The target is a hydrolase of the haloacid dehalogenase (HAD) family from Aquimarina, and the binder is a minibinder of 86 residues.

Target sequence: MKKNKLYAIADLDGAFIKKIRVNSHSEVQKYIDKMHLKGISLSAWELSTSKRRLSKKLLSELESLISNNSHKLNKTDLLAFKKLLDKLKKYPAADGMIVVNQYFDTFLRELIPSKIWVAMGGTINK

Starting binder sequence: SFEWVDVRVPADTYREDRRYLRGPRPLGSERDADGDEVFVVRVRFPRRIVRRNPALVRADLPTASVDDQGSLSISTERGYMRLPLQ

A model of the two together, with the target as the first chain:
């Protein structure tokens, strides 16, 4: 029996807790509701199950973006982008959404190039 | 501080749920893929939650529900959250 869906579990501030594999969205709902009954408020987002890494070309483009805009971004924003770059260098592109969910506000999300956003499994609405 | 978020709510849930989902009037109504009536309603969410969860709350018109204790849940095709009691 194969579990085909992957979800990231986080608190309501986006701080990543863990991944879970489930057969359905309903199983995630039951998990979150069960934790809520224990006084723990959580959120969950489906992650892409792709194990593909971001291409070297797109990694290079992200490095260039960070370098070219380093003087325009504050320290916190630069750190968030560096965390994203480090994650994408070591892990499948889908894991980039874990960093985005935790460290990127809506303004920073809009700065992510569309090709990289799609490769991470992001939807049209950033 | 708060932001307004548009959500889908099953008509039966809207009629039964007075705390989070019922405003003065729904913005409109639709039918879902199964043919069941849903209302589109505008609800207030804490700005911090909206800003940290835009794909969950602002994506493809999420579905809202409230349990017996008044706790709000938000569901999309790809995500789910349950807010603490007010």
């Amino acid at each position: 029996m194969k579990k085909n869906k992957l979800y990231a579990i986080a608190d309501l501030d986006g701080a990543f807790i863990k991944k879970i594999r489930v057969n359905s969205h309903s199983e995630v709902q039951k998990y979150i509701d069960k934790m809520h009954l224990k006084g723990i408020s959580l959120s969950a987002w489906e992650l892409s199950t792709s194990k593909r890494r971001l291409s070297k070309k797109l990694l290079s483009e992200l490095e260039s973006l960070i370098s070219n805009n380093s003087h325009k971004l504050n320290k916190t924003d630069l750190l968030a982008f560096k965390k994203l770059l480090d994650k994408l260098k070591k892990y499948p592109a889908a894991d980039g959404m874990i960093v985005v969910n935790q460290y990127f506000d809506t303004f920073l999300r809009e700065l992510i190039p569309s090709k990289i956003w799609v490769a991470m499994g992001g939807t049209i609405n950033k | 501080s708060f932001e307004w978020v548009d959500v889908r709510v099953p008509a039966d849930t809207y009629r039964e749920d007075r705390r989070y989902l019922r405003g003065p009037r729904p913005l409109g109504s639709e039918r879902d893929a199964d043919g069941d009536e849903v209302f589109v309603v505008r609800v207030r969410f804490p700005r911090r939650i909206v800003r940290r969860n835009p794909a969950l709350v602002r994506a493809d018109l999420p579905t809202a529900s409230v349990d017996d204790q008044g706790s709000l849940s938000i569901s999309t095709e790809r995500g789910y959250m349950r807010l603490p009691l007010q």

The site comprises a target strand running from S41 to E46, a helix bearing H25, Q29, I32, D33 and H36, and a loop that presents the hydrophobic L12 beside the acidic D13. It extends to target N101, T106 and R109, which are helical, and to the target loop holding N125 and K126. In the starting design, binder strand 6 pairs with the target strand, while binder helices 2 and 3 lie against other parts of the site.

Each step modifies the baseline, the best design so far. Residues belong to the binder unless assigned to the target. All structures and effects described here come from computation, not from experiment.

## Step 1: N53D, D67N and S71A

After N53D, D67N and S71A, the binder is predicted to show a large loss in affinity relative to the baseline. N53, in the loop between helices 2 and 3, originally hydrogen-bonds to the backbone of target L12 and rests against target W45. S71 in strand 5 hydrogen-bonds to target H36, which D67 only grazes. The variant cannot be placed reliably on the target. Aspartate lacks the amide donor of asparagine and alanine has no hydroxyl, so lost hydrogen bonding is a plausible cause.

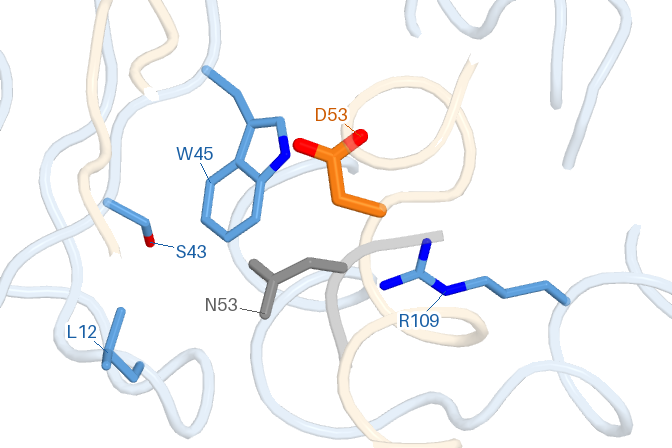
N53D is overlaid on the earlier pose, with the old side chain in gray, the new one in orange and target L12, S43, W45 and R109 in blue. Here and below, any dashes link polar atoms that lie close in one sampled model; a bond that most other predictions lack is treated as absent in the text.

## Step 2: S71P, E77T and L83G

Following S71P, E77T and L83G, predicted affinity decreases sharply. No dependable model of the complex emerges. Proline removes the hydroxyl that binds target H36, and glycine removes the side chain lying against target L12. Both also tend to destabilize strands, making them likelier causes than the change at loop residue E77, which scarcely reaches target H25.

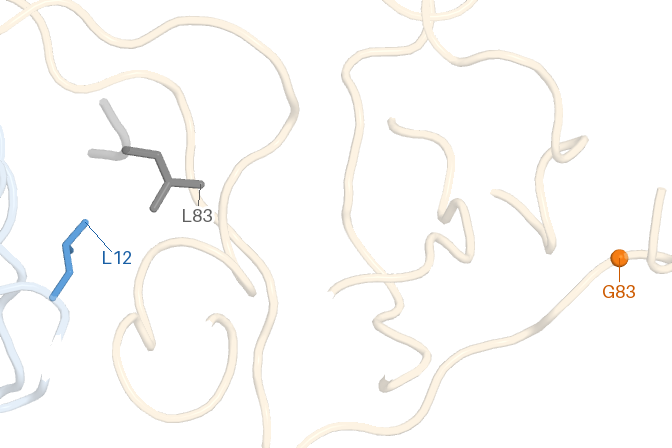
L83G is overlaid on the earlier pose beside target L12.

## Step 3: A55F

The A55F variant is expected to bind about as well as the baseline. A55 in helix 3 only brushes target R109 and N125, and the larger ring finds no lasting partner, so its hydrophobic surface apparently goes unused. The substitution is not retained.

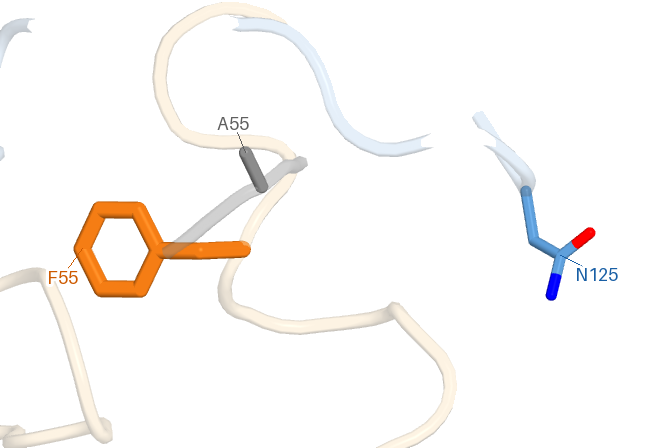
A55F is shown near target N125.

## Step 4: N53V and A59Y

After N53V and A59Y, the modelled binder holds the target far more loosely than the baseline does, and its placement is uncertain. Valine cannot reproduce the hydrogen bond from N53 to the backbone of target L12. Tyrosine also adds bulk to helix 3, where A59 just reaches target N125, so either substitution could be responsible.

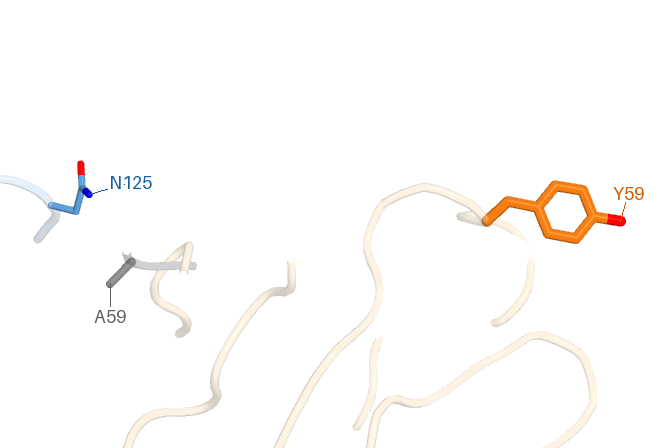
A59Y is overlaid on the earlier pose near target N125.

## Step 5: L56I, L61M and S65D

When L56I, L61M and S65D are applied, predicted binding goes up, and this variant becomes the baseline. L56 in helix 3 lies against target W45, whereas isoleucine only skims target S43 and A44. Positions 61, in a loop, and 65, in strand 4, have no persistent target contact before or after, and R52 loses its hydrogen bond to the backbone of target D13. The contacts do not explain the gain.

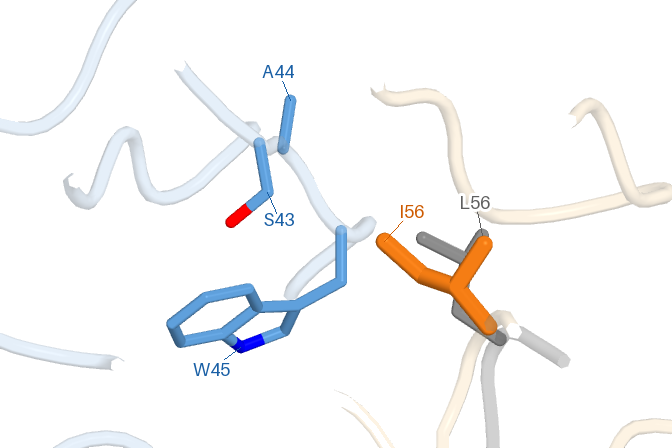
L56I is shown with target S43, A44 and W45.

## Step 6: V57F

The binder carrying V57F outperforms the baseline in predicted binding, and the substitution is carried forward. Neither side chain steadily touches the target, but neighbours in helix 3 gain contacts. A55 settles against target W45, and R58 hydrogen-bonds to the backbone of target K126. Phenylalanine may reposition the helix, with enough benefit to offset R58 approaching the like-charged target R109 and M81 leaving target L12.

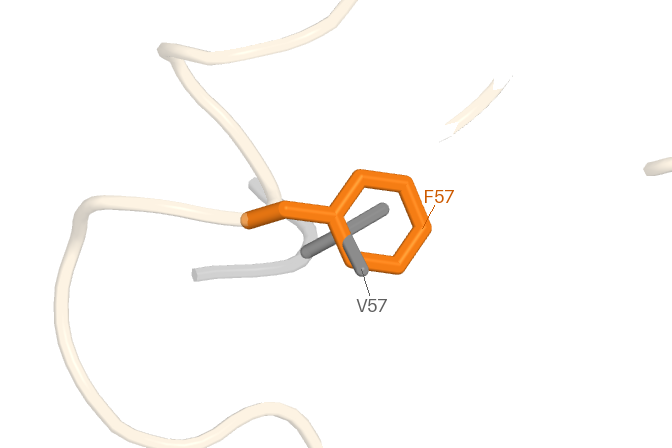
V57F is shown with no target residue near enough to draw.

## Step 7: M81E

After M81E, the binder shows a large computed loss in affinity. M81 in strand 6 rests on target S43, within the strand pairing. The variant has no trustworthy bound arrangement, but a reasonable inference is that a carboxylate here would have to shed water without gaining a compensating charge partner.

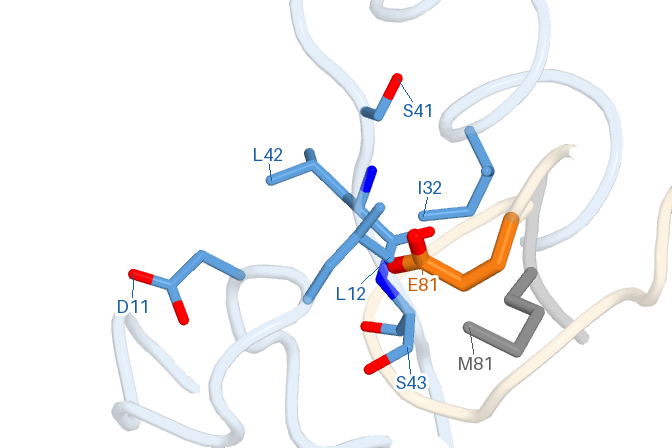
M81E is overlaid on the earlier pose near target D11, L12, L42 and S43.

## Step 8: I49A, P54E and T76I

With I49A, P54E and T76I, modelled affinity falls steeply. In the baseline, I49 in helix 2 covers target L12, P54 in helix 3 meets target N101 and R109, and loop residue T76 lightly touches target H25. The new contacts cannot be established. Alanine offers less hydrophobic surface, and glutamate replaces a rigid ring with a flexible charge, but the individual effects remain unresolved.

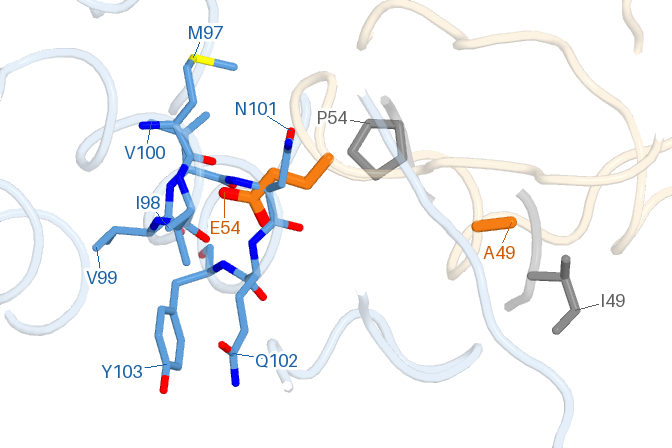
P54E and I49A are overlaid on the earlier pose beside target M97 to Y103.

## Step 9: D17R and A64I

The variant with D17R and A64I is predicted to bind far better, and it becomes the baseline. Neither position 17 in helix 1 nor position 64 in strand 4 keeps contact with the target, before or after. Elsewhere, R58 comes to lie against target R109, and R82 gains a hydrogen bond to target H36 while losing its packing against target D33. An indirect effect through the binder's fold is possible, although these modest shifts do not clearly account for so large a gain.

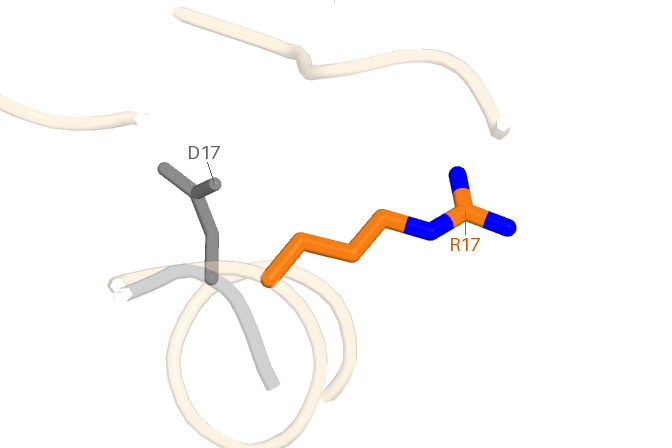
D17R is shown with no target residue within drawing distance.

## Step 10: P54W

After P54W, the binder is expected to hold the target about as tightly as the baseline does. Tryptophan preserves the contacts of proline with target N101 and R109 and adds target V100 and W117, while the T76 backbone gains a hydrogen bond to target H25. However, R58 loses its hydrogen bond to target T106 and its packing against target R109, and P84 leaves target L12. These changes appear to cancel, and proline stays.

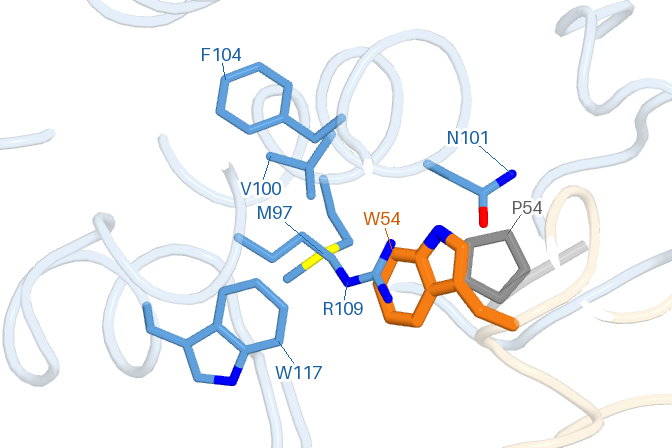
P54W is shown among target V100, N101, R109 and W117.

## Step 11: N53Q, A55F and R82M

When N53Q, A55F and R82M are introduced, computed binding drops greatly, leaving no reliable complex to inspect. The longer glutamine may misplace the amide that binds target S43 and the backbone of target L12. Phenylalanine, neutral in step 3, now replaces an alanine that touches target W45. In strand 6, methionine can form neither the salt bridge of R82 with target D33 nor its hydrogen bond to target H36. Any of these changes could contribute.

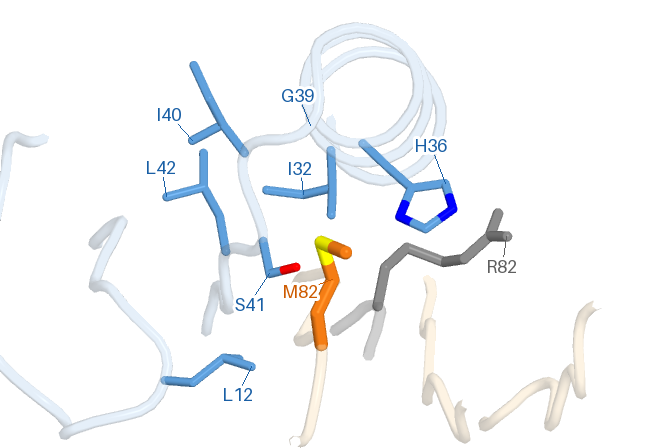
R82M is overlaid on the earlier pose near target I32, H36 and L42.

## Step 12: R48S and R58L

The binder carrying R48S and R58L underperforms the baseline in predicted binding. R48 in helix 2 forms a salt bridge with target D13, whereas serine makes no stable contact. Leucine gives up the hydrogen bonds of R58 to target T106 and the backbone of target K126, and only grazes the surface. The lost polar interactions apparently outweigh any relief of repulsion from target R109.

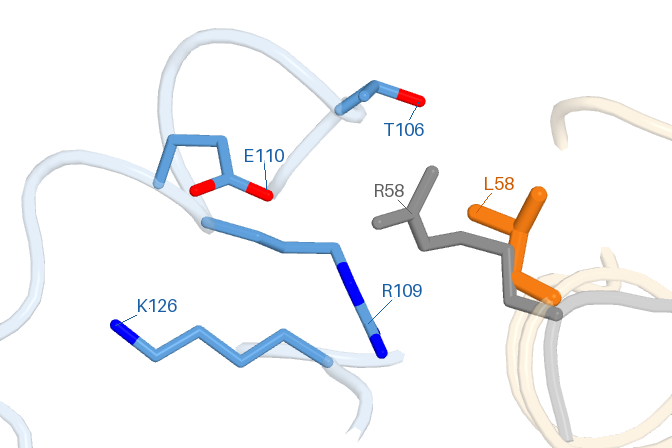
R58L is shown with target T106, R109, E110 and K126.

## Step 13: R48E, R58L and Y80F

After R48E, R58L and Y80F, a large loss in affinity is predicted. The salt bridge from position 48 and the hydrogen bonds from position 58 again disappear, although leucine lies against target R109. In strand 6, phenylalanine keeps the packing of Y80 against target Q29, I32 and D33 but lacks the hydroxyl that binds that aspartate. R82 and P84 also lose contacts. The greater loss than in step 12 may reflect the missing hydroxyl, a negative charge near target D13, or both.

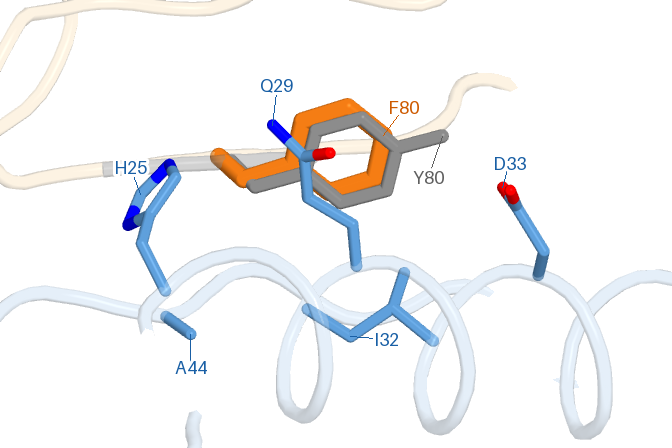
Y80F is shown with target H25, Q29, I32, D33 and A44.

## Step 14: R52N, R78H and Y80L

Following R52N, R78H and Y80L, computed affinity decreases greatly. In helix 2, asparagine still touches target D13 but loses the salt bridge R52 now makes there. At loop position 78, histidine replaces a salt bridge to target E46 with a hydrogen bond. Leucine stays against the target helix but no longer binds target D33, and R58 and A59 lose contacts too. Backbone pairing with target A44 and E46 survives, which suggests that it cannot compensate for the side chains.

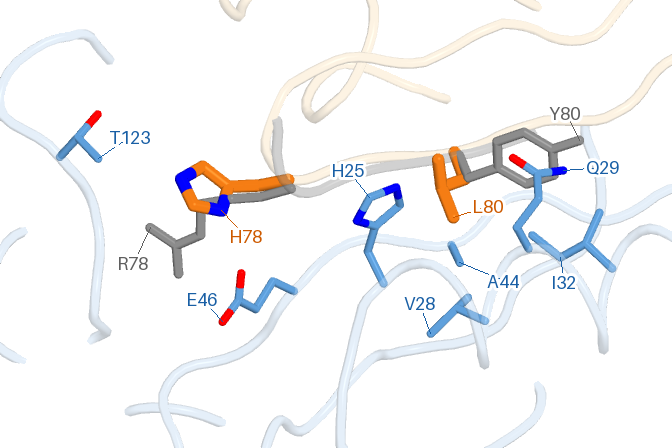
Y80L and R78H are shown with target H25, V28, Q29, I32, A44 and E46.

## Step 15: R52E

The R52E variant is expected to bind far worse than the baseline. Glutamate remains against target D13, turning a salt bridge into a meeting of negative charges, and R82 loses its hydrogen bond to target H36. Because the substitution is made alone, it gives the clearest evidence that this acidic part of the target favors a positive partner over a negative one.

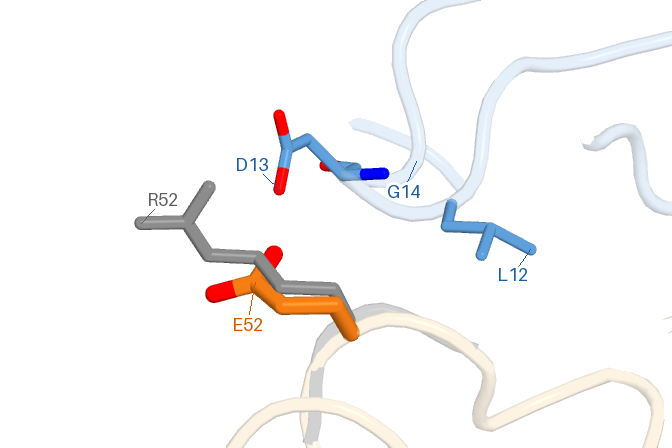
R52E is shown beside target L12, D13 and G14.

## Step 16: E3R, R78S and Y80F

After E3R, R78S and Y80F, the binder is predicted to hold the target much more loosely, with no well-defined bound position. E3 in strand 1 has no regular target contact to lose. The likelier causes are that serine cannot form the salt bridge to target E46 and that phenylalanine cannot hydrogen-bond to target D33.

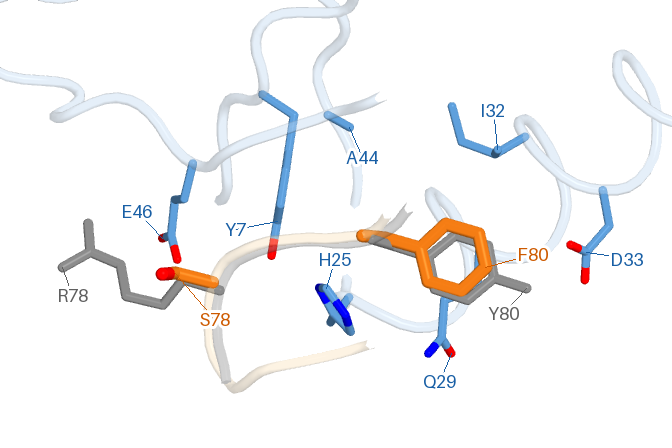
Y80F and R78S are shown with target Q29, I32, D33, A44 and E46.

## Step 17: R58Y and Y80L

When R58Y and Y80L are applied, modelled binding goes down sharply. Tyrosine lies against target T106 and R109 without the hydrogen bonds of R58. Leucine meets target H25, V28 and Q29 but relinquishes target I32 and D33. Polar contacts from A59, R78 and R82 also disappear, so packing seems a poor replacement for the original hydrogen bonding.

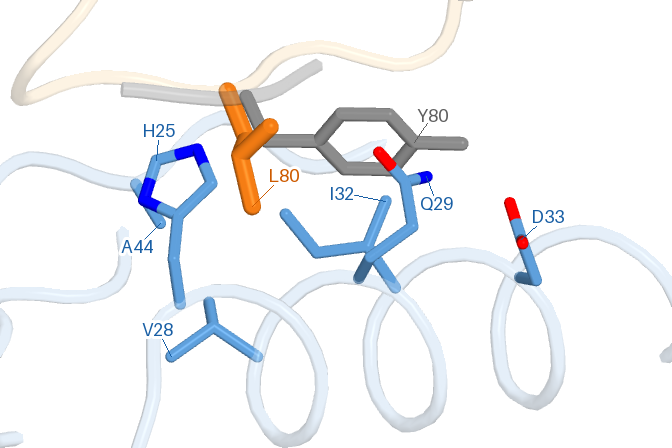
Y80L is shown with target H25, V28, Q29, I32, D33 and A44.

## Step 18: N53W

The binder carrying N53W falls far short of the baseline in predicted binding. Tryptophan makes no lasting target contact, and the hydrogen bonds to target S43 and the backbone of target L12 are gone. I49, P54 and R58 lose contacts while R52 and M81 gain others, suggesting that the bulky ring rearranges the interface. Together with the other variants at position 53, this points to a specific fit for asparagine.

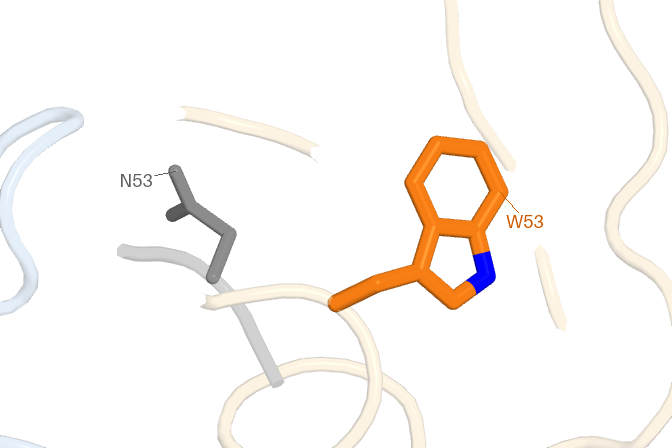
N53W is shown with the old binder overlaid on the new pose and no target residue near enough to draw.

## The resulting design and the preferences of the site

The best design is the baseline established in step 9, which carries D17R, L56I, V57F, L61M, A64I and S65D. It is predicted to bind far better than the starting design, and its interface is modelled with confidence.

Final binder sequence: SFEWVDVRVPADTYRERRRYLRGPRPLGSERDADGDEVFVVRVRFPRRIVRRNPAIFRADMPTIDVDDQGSLSISTERGYMRLPLQ

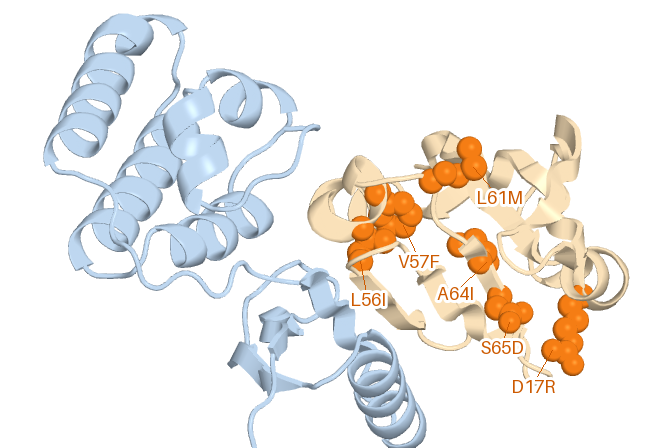
The whole final complex is shown with the target in pale blue, the binder in pale orange and side chains that differ from the start as orange spheres.

None of the retained side chains makes a substantial target contact, so the predicted gains seem to arise from how the binder supports its interface. At that interface, the predictions favor backbone pairing of R78, Y80 and R82 with target E46, A44 and L42. They also favor arginines facing the target's acids: R48 and R52 at target D13, R78 at target E46, and R82 at target D33. Position 53 is best served by a compact amide, position 80 by a ring bearing a hydroxyl, and position 58 by a long hydrogen-bond donor. S71 offers a hydroxyl to target H36, while I49 and P84 provide nonpolar cover for target L12.

The clearest changes to avoid are a negative charge at position 52 or 81 and a bulky ring at position 53, each of which alone causes a large predicted loss. The other preferences rest on combined substitutions or modelled contacts and are less certain. Larger aromatic residues at positions 54 and 55 bring no computed benefit. Overall, the predictions favor preserving the strand pairing and its surrounding salt bridges and hydrogen bonds, and seeking improvement in the residues that support them.